The target is a carbohydrate-binding domain-containing protein from Planctomycetota.

Target sequence: MPPIVPNRFLVRVSHPCPLVKDAPRDTDDDEHLVELPESARIDNFAALDEKENFADVRLGWNDFGLAVQVEVKGKSQPAVGDSDKPSGSDGLRLWIDTRDARASHRGSRYCHQFSFFPVGGGVDKDEPFITQSKINRALQDAPMASLADVPFRSHRVRGGYRLEAFLPAAALNGFDPQEHPRLGVYYCVRDQEIGDQFLSVGWDFPFGEDPSLWAVLELVK

Starting nanobody, numbered sequentially along the chain: QVQLQESGGGLVQPGGSLRLSCAASGFRFRFRFMNWVRQAPEKGLEWVSAISPLGSTTYYKDSVKGRFTVSRDNAKNTLYLQMNSLKPEDAAQYYCAKLRSPSSLGIAYRGQGTQVTVSS

Structure prediction before any mutation:
């Protein structure tokens, strides 16, 4: 009897990433930096199998970069984070390959890893923060971007939080929507209370270093 | 009250250079994206360049990339545009602007502008 392969390993999904004309908004802290339509939602394999998710992850684009929106619900405890221990902190991890070179099993200088945390930054560990990490075993590392100037906010919502960010084109080495409208994409939302939500495969696979495991993000108008 | 005052325009030959300045007051300059927009006769307003609040990220319209450089001095509340290798199609009234978003021409505020003329 042949082994049964789970659906998440058999499905390769191309996600439309809509053009967002009004992002990031240059507004007060109590307004949204980004507001992405439902069509920007990146459905994972669980959503395709009609299973429960706790995170709504949305991506949009324009010539200035990528808009990122995450809403986490269903929590009964506050989000936890520590900028000194970001791997254990609640939040989104996002991988982007500006060349969609999914035939390669190792990252290139076009492969990026960003992490977005609702809490754990600042002197008192109570501010949102963003990091960039090198892709392990990459053939060549992407340049490290200056993250201090990245628009990024966290809002409290009922039973969770909402993250809003805008990754500038300069932070995405090789970002060129005209010549390269197809990107590799992966995500994981980690939550110490609820668990982990993946775009497809989980920790048993080296998704963080192997872009052949990533999905397609199609920049559409 | 937001005030933006552009200066540094003038007449140059093709291939020449100009440096525009914009003095800003009446708002928290260092917390805002700042933009250059331009308007040639009988044309609509055209976005040219943007710079992030701390100046770490710059954005350019494709036709000016490599020729124009936007910068800011937050201590002086001043925005700059260095324009090199000027072409006749760059001739326009140039405005320093605070936009609702750097990706849209929803101008929240702009100055009176400064004229750039490129004569062949």
């Amino acid at each position: 009897m042949p082994p049964i392969v789970p659906n998440r390993f058999l499905v390769r999904v191309s996600h439309p990433c809509p053009l967002v004309k009004d992002a990031p908004r240059d507004t007060d802290d109590d307004e949204h930096l980004v507001e992405l339509p439902e069509s920007a939602r990146i459905d994972n394999f669980a959503a395709l199998d009609e299973k429960e998710n706790f995170a709504d992850v949305r991506l949009g684009w324009n010539d200035f970069g990528l808009a990122v929106q995450v809403e986490v619900k269903g929590k009964s405890q506050p989000a936890v984070g520590d900028s000194d221990k970001p791997s254990g902190s609640d939040g989104l991890r996002l991988w982007i390959d500006t060349r969609d070179a999914r035939a390669s099993h190792r990252g290139s200088r076009y492969c990026h890893q960003f992490s977005f945390f609702p809490v754990g930054g600042g002197v008192d560990k109570d501010e949102p923060f963003i990091t960039q990490s090198k892709i392990n075993r990459a053939l060549q590392d992407a340049p490290m971007a200056s993250l201090a100037d990245v628009p990024f906010r966290s809002h409290r919502v009922r039973g969770g939080y909402r993250l809003e960010a805008f990754l500038p084109a300069a932070a995405l080495n090789g970002f060129d929507p005209q010549e390269h409208p197809r990107l590799g994409v992966y995500y994981c939302v980690r939550d110490q209370e609820i668990g982990d939500q993946f775009l497809s495969v989980g920790w048993d696979f080296p998704f963080g270093e192997d872009p052949s495991l990533w999905a397609v993000l199609e920049l559409v108008k | 009250q937001v005030q933006l005052q552009e200066s540094g325009g003038g007449l140059v030959q093709p291939g020449g250079s100009l440096r525009l300045s914009c003095a800003a007051s009446g708002f928290r300059f260092r917390f805002r994206f700042m933009n250059w927009v331009r308007q040639a006769p009988e044309k609509g307003l055209e976005w040219v360049s943007a710079i992030s609040p701390l100046g770490s990220t710059t954005y350019y319209k494709d036709s000016v990339k490599g020729r124009f450089t936007v910068s800011r001095d937050n201590a002086k509340n001043t925005l700059y545009l260095q324009m090199n290798s000027l072409k006749p199609e760059d001739a326009a009234q140039y405005y320093c602007a605070k936009l609702r978003s750097p990706s849209s021409l929803g101008i929240a505020y702009r100055g009176q502008g400064t004229q750039v003329t490129v004569s062949s």

Every structure and every effect on binding described here comes from computation, not from measurement.

## Step 1: S56E + Y59I

Both replacements fall in the binder's CDR2. S56 hydrogen-bonds to the target's D149 through its side chain and its backbone, while Y59 rests against the target's F64.

The pair scores about level with the starting design, which stays as the template, the design on which the next step builds. The binder shifts: E56 lies against target A170 instead of D149, and S52 also loses its hydrogen bond to D149. I59 still meets target F64, joined by binder F33, S52 and T57, while framework residue W47 loses touch with it. The new packing may offset the lost bonds.

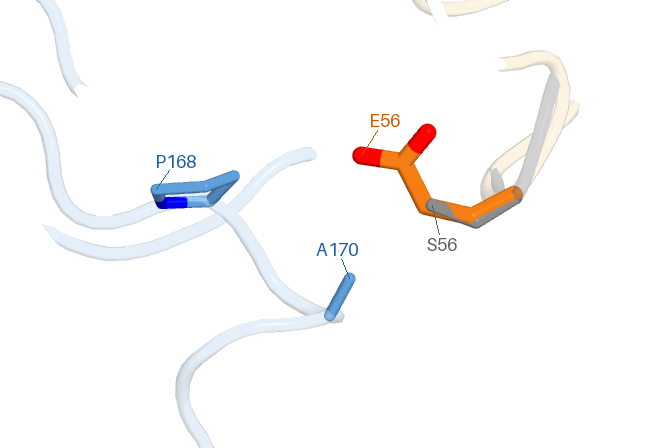
S56E near target P168 and A170, with the old binder laid onto the new pose, the old side chain in gray, the new one in orange and target residues in blue. Here and below, any dashes link polar atoms that lie close in one sampled model; only those that persist from model to model count as bonds in the text.

## Step 2: F33S + S52T

F33, in CDR1, lies against the target's P24 and P151, and its backbone hydrogen-bonds to target D26. S52, in CDR2, hydrogen-bonds to target D149.

The predicted effect is negative, so neither replacement is kept. The model gives no reliable pose from which to read new contacts. Serine may leave a gap beside the prolines, or threonine's extra methyl group may crowd D149, but this step cannot separate the two.

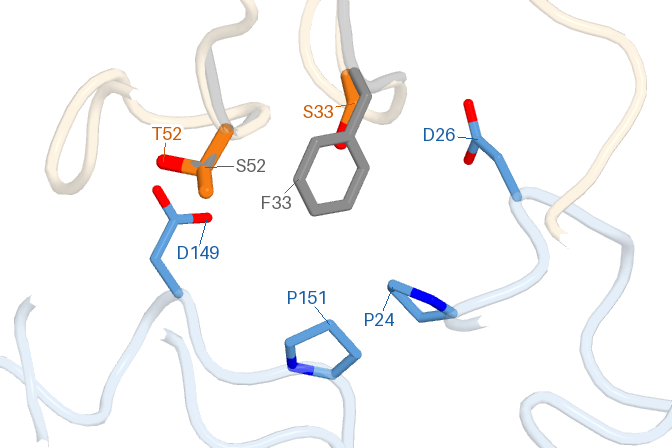
F33S + S52T laid onto the template's pose, with target P24, D26, D149 and P151.

## Step 3: R32N

The binder's R32, in CDR1, forms salt bridges with the target's D26 and D28 and also packs against D26. Asparagine is polar, but shorter and uncharged.

This replacement is disfavored by the calculation, and R32 stays. The variant cannot be placed with confidence, though a likely cost is the loss of a positive charge facing an acidic target loop.

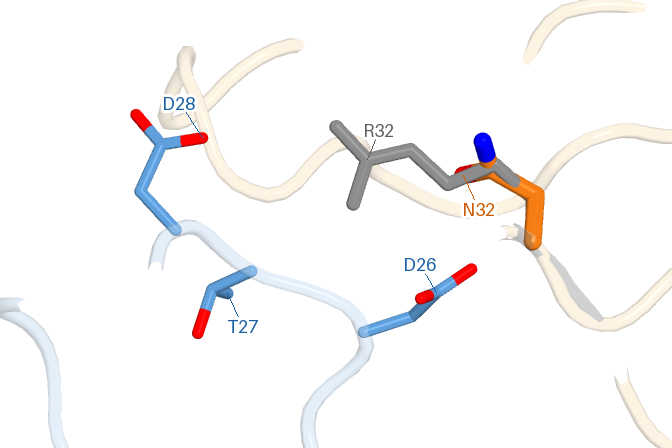
R32N overlaid on the template's pose, beside target D26, T27 and D28.

## Step 4: Y59H

Here CDR2's Y59, which leans on the target's F64, changes alone to a smaller, more polar ring.

The variant scores below the template and is dropped. Its pose is uncertain, but histidine is plausibly a poorer hydrophobic partner for phenylalanine. That would fit step 1, where nonpolar isoleucine keeps the contact, although alongside another replacement.

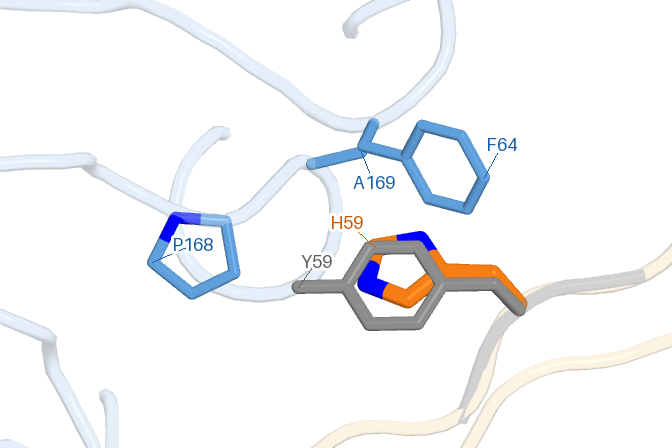
Y59H laid onto the template's pose, with target F64, P168 and A169.

## Step 5: S52K

The small hydroxyl side chain of binder S52 hydrogen-bonds to target D149. Lysine puts a long, positively charged chain in its place.

The result is a predicted loss, and the template keeps serine. No dependable pose emerges. Lysine complements aspartate in charge, but the CDR2 backbone already sits close around D149, so there may be no room for a side chain this long.

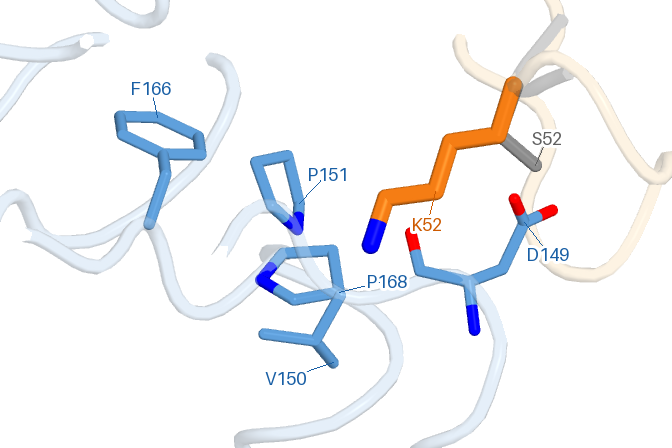
S52K overlaid on the template's pose, among target D149, V150, P151, F166 and P168.

## Step 6: F33I + S103G

In CDR1, F33 contacts target P24 and P151 and makes a backbone hydrogen bond to D26. In CDR3, S103 hydrogen-bonds to the backbone of target K21 and A23 and sits against F64.

The pair is favored by the calculation and becomes the new template. I33 keeps the backbone bond to D26 and now packs against that residue instead of the prolines, while G103 only grazes F64. Nearby, binder S101 gains a hydrogen bond to target D22 and loses its bond to the P24 backbone, and binder R32 stops packing against D26.

Isoleucine may fit the target loop more closely, or glycine may let CDR3 bend more comfortably. Neither is tested alone, so the credit belongs to the pair.

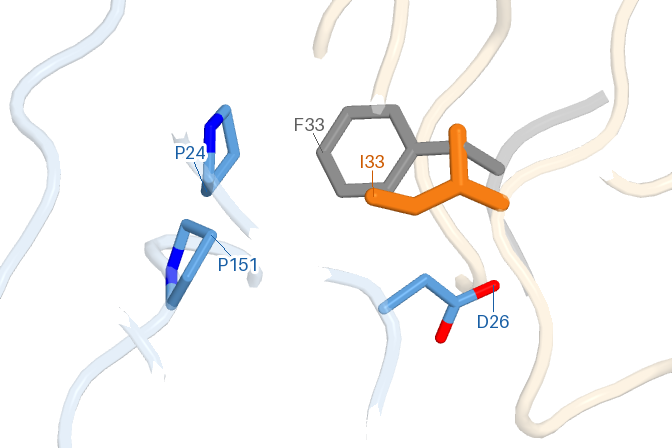
F33I with target P24, D26 and P151.

## Step 7: S101T + P102R

These positions are neighbors in CDR3. S101 hydrogen-bonds to the target's D22, and P102 nestles against the target's P24 and F64.

The predicted effect is strongly negative, and both replacements are discarded. With no trustworthy pose, the cause is a matter of inference. Arginine exchanges a compact, rigid ring for a long charged chain at a nonpolar spot, and threonine's branch could disturb the bond to D22. Either or both may be responsible.

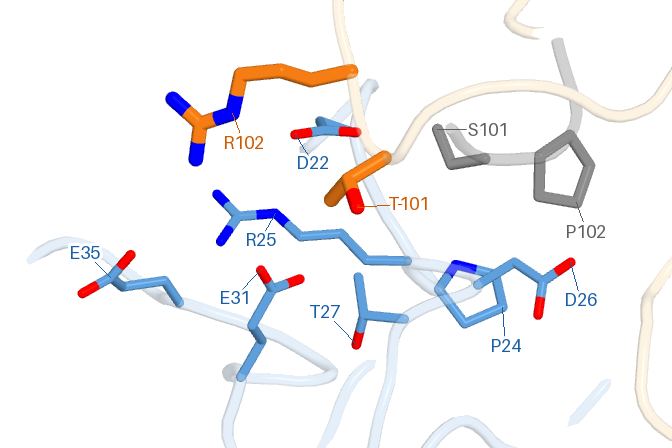
S101T + P102R laid onto the template's pose, with target residues including D22, P24, R25 and D26.

## Step 8: R100Y

R100, in CDR3, has mixed surroundings. It forms a salt bridge with target D22 and a backbone-to-backbone hydrogen bond with D26, but it also lies near the like charge of target R25.

Tyrosine scores far below the template, so arginine remains. The model does not settle on a convincing complex. A neutral side chain removes both the attraction to D22 and any repulsion from R25, and the outcome suggests that the attraction matters more.

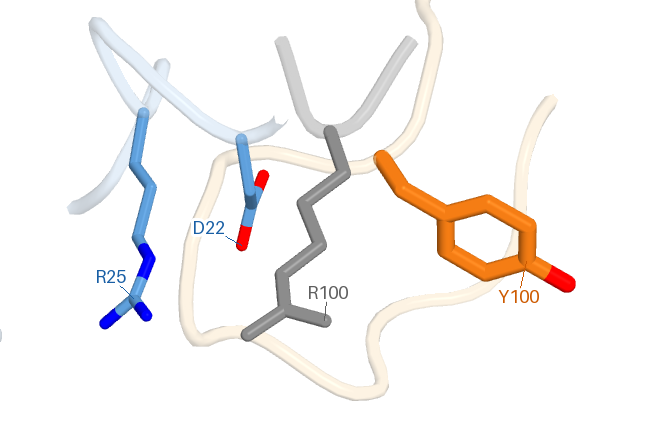
R100Y overlaid on the template's pose, next to target D22 and R25.

## Step 9: S104T

S104, also in CDR3, has no consistent contact with the target. Threonine keeps its hydroxyl and adds a methyl group.

This brings a predicted gain, and T104 joins the template. The new residue only brushes target K21, but other contacts appear: binder R32 packs against D26 again, R100 packs against target R25, and S101 regains its hydrogen bond to the target's P24 backbone. The effect may therefore be indirect, with the branched side chain steadying CDR3 in a shape that suits the target loop.

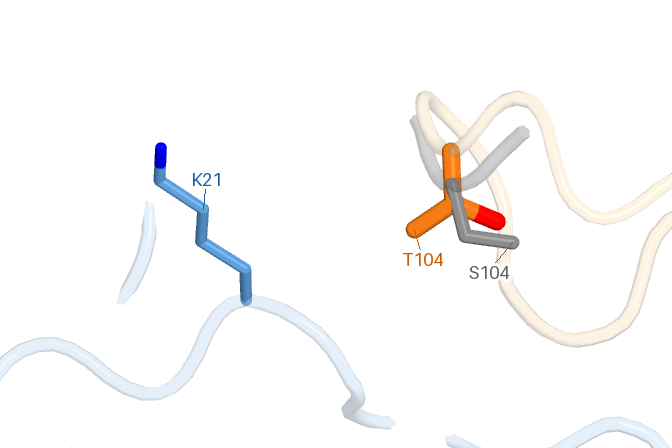
S104T beside target K21.

## Step 10: S52K

The replacement from step 5 now goes into a template carrying I33, G103 and T104. Binder S52 still hydrogen-bonds to target D149.

It is strongly disfavored by the calculation and is not kept. As before, the pose is unresolved. The changes in the other loops apparently do nothing to accommodate lysine, which supports the idea that this part of CDR2 needs a small hydrogen-bond donor.

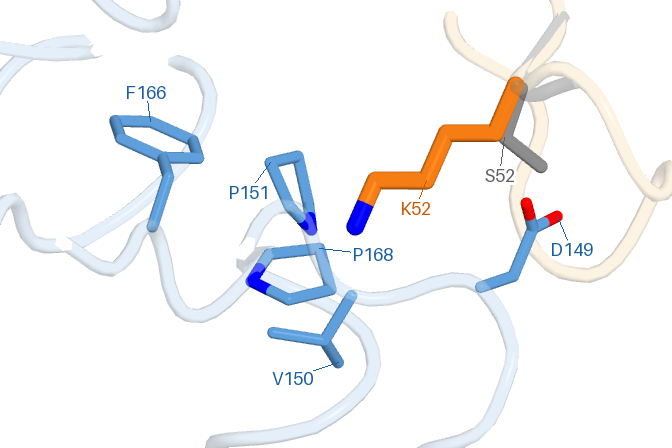
S52K laid onto the current template's pose, with target D149, V150, P151, F166 and P168.

## Step 11: G103T

G103 in CDR3 makes only glancing contact with the target's F64. Threonine restores a hydroxyl to this position, on a branched side chain.

A large predicted loss follows, and glycine stays. The new contacts cannot be assigned reliably. Serine fits here in the starting design, so the difficulty may be threonine's extra bulk or the tighter limits it places on the backbone.

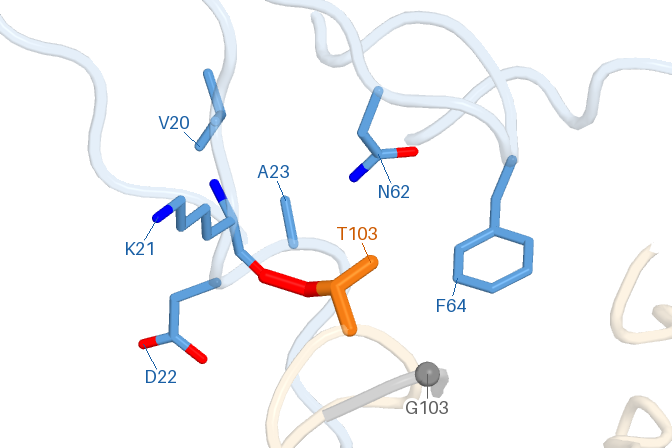
G103T with target V20, K21, D22, A23, N62 and F64.

## Step 12: R32H

In the current template, binder R32 lies against target D26 and pairs its charge with D26 and D28. Histidine is shorter and mostly uncharged at neutral pH.

The variant scores far below the template and is set aside. Its placement is uncertain, but histidine probably lacks both the reach and the steady charge that these salt bridges need.

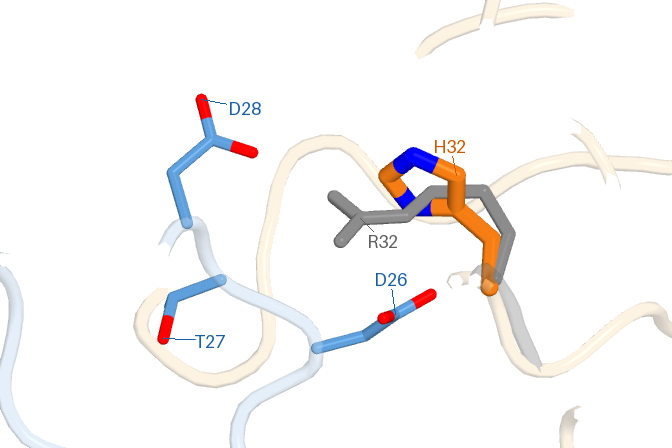
R32H overlaid on the template's pose, with target D26, T27 and D28.

## Step 13: R32S

Serine puts a small hydroxyl group where CDR1's arginine reaches out to the target's D26 and D28.

The predicted effect is sharply negative, leaving the template unchanged. There is no credible pose to inspect. Serine can hydrogen-bond to a nearby aspartate, as it does in CDR2, but here it is probably too short, and it offers no charge.

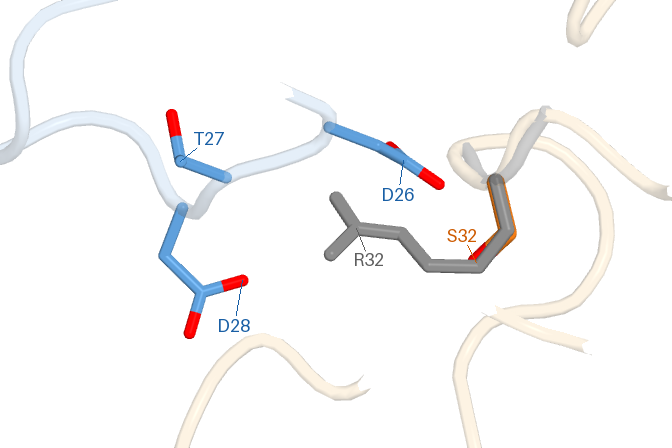
R32S laid onto the template's pose, near target D26, T27 and D28.

## Step 14: R32T

Threonine now takes the place of the same arginine, exchanging the salt bridges to target D26 and D28 for a hydroxyl and a methyl group.

This too is heavily disfavored by the calculation, with no well-defined pose, and R32 is retained. Asparagine, histidine, serine and threonine differ in shape, yet all score below arginine. The simplest reading is that the site calls for a long, positively charged side chain.

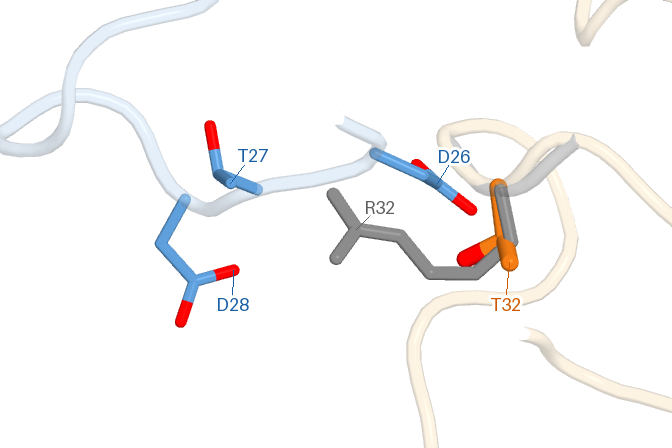
R32T overlaid on the template's pose, alongside target D26, T27 and D28.

## Step 15: G106E

G106, in CDR3, makes no lasting contact with the target. Glutamate adds a negative charge and reduces the backbone's freedom.

The variant scores above the template and takes its place. E106 makes no lasting contact either, and the only new one is binder T104 packing against target D22. The contacts do not really explain the predicted gain, though a change in the loop's preferred shape is possible.

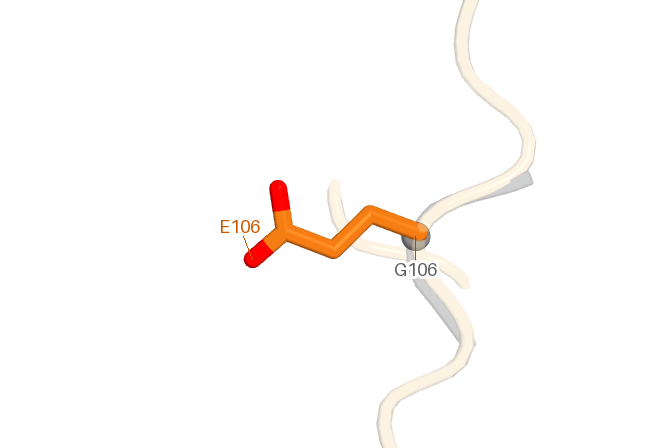
G106E, with no target residue close enough to be drawn.

## Step 16: P102A

The ring of CDR3's P102 sits against the target's P24 and F64. Alanine is also nonpolar, but smaller and less constraining.

The outcome is a large predicted loss, so proline stays. A102 still reaches F64 but no longer contacts P24. Unlike step 7, this step isolates position 102, and it suggests that proline contributes by filling the space beside P24, by stiffening the loop, or both.

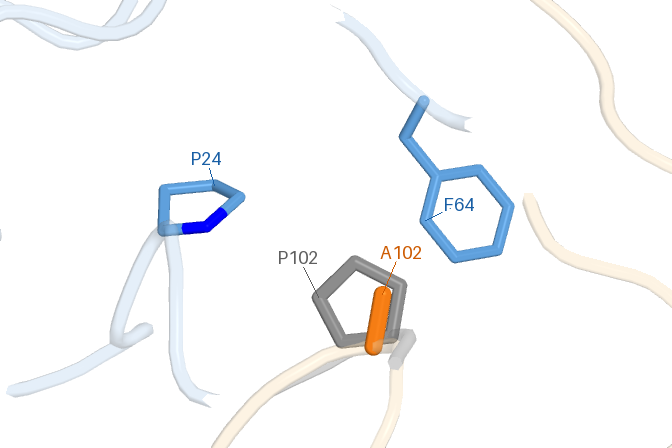
P102A with target P24 and F64.

## The resulting design

The best design overall carries F33I + S103G + S104T + G106E, from steps 6, 9 and 15. It scores far above the starting design, and its interface is predicted with moderate confidence.

Final sequence: QVQLQESGGGLVQPGGSLRLSCAASGFRFRFRIMNWVRQAPEKGLEWVSAISPLGSTTYYKDSVKGRFTVSRDNAKNTLYLQMNSLKPEDAAQYYCAKLRSPGTLEIAYRGQGTQVTVSS

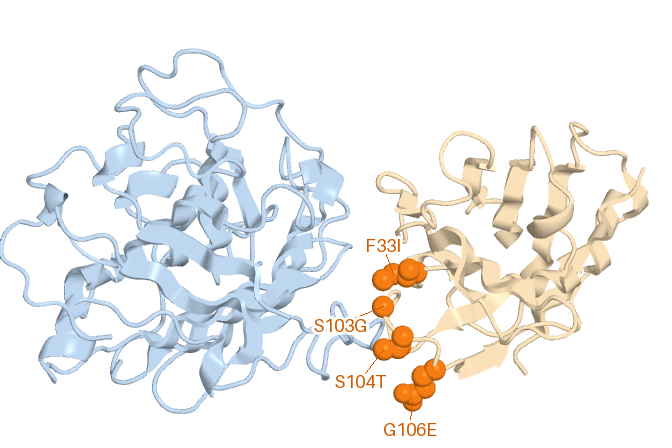
The whole final complex, with the target in pale blue, the binder in pale orange and the side chains that differ from the start as orange spheres.

## What this target wants from a binder

Along the target's acidic loop from D22 to D28, the predictions favor long, positive side chains. Binder R32 pairs with D26 and D28, and R100 with D22, and every neutral replacement tried at either position is disfavored. In the final model, binder R28 also forms a salt bridge with target D28, and binder K98 hydrogen-bonds to the D26 backbone, though neither position is varied.

Around target D149, the models favor a close-fitting CDR2 turn, with hydrogen bonds from the small side chains of S52 and S56 and from the backbone of L54, G55 and S56. At target F64 they favor hydrophobic partners, supplied by binder W47, Y59 and P102, with the proline also covering target P24.

The calculation also prefers I33 together with G103, then T104 and E106, the last two perhaps acting through the shape of CDR3. The changes it argues against are removing the arginine at 32 or 100, putting lysine at 52, histidine at 59 or threonine at 103, and giving up the proline at 102.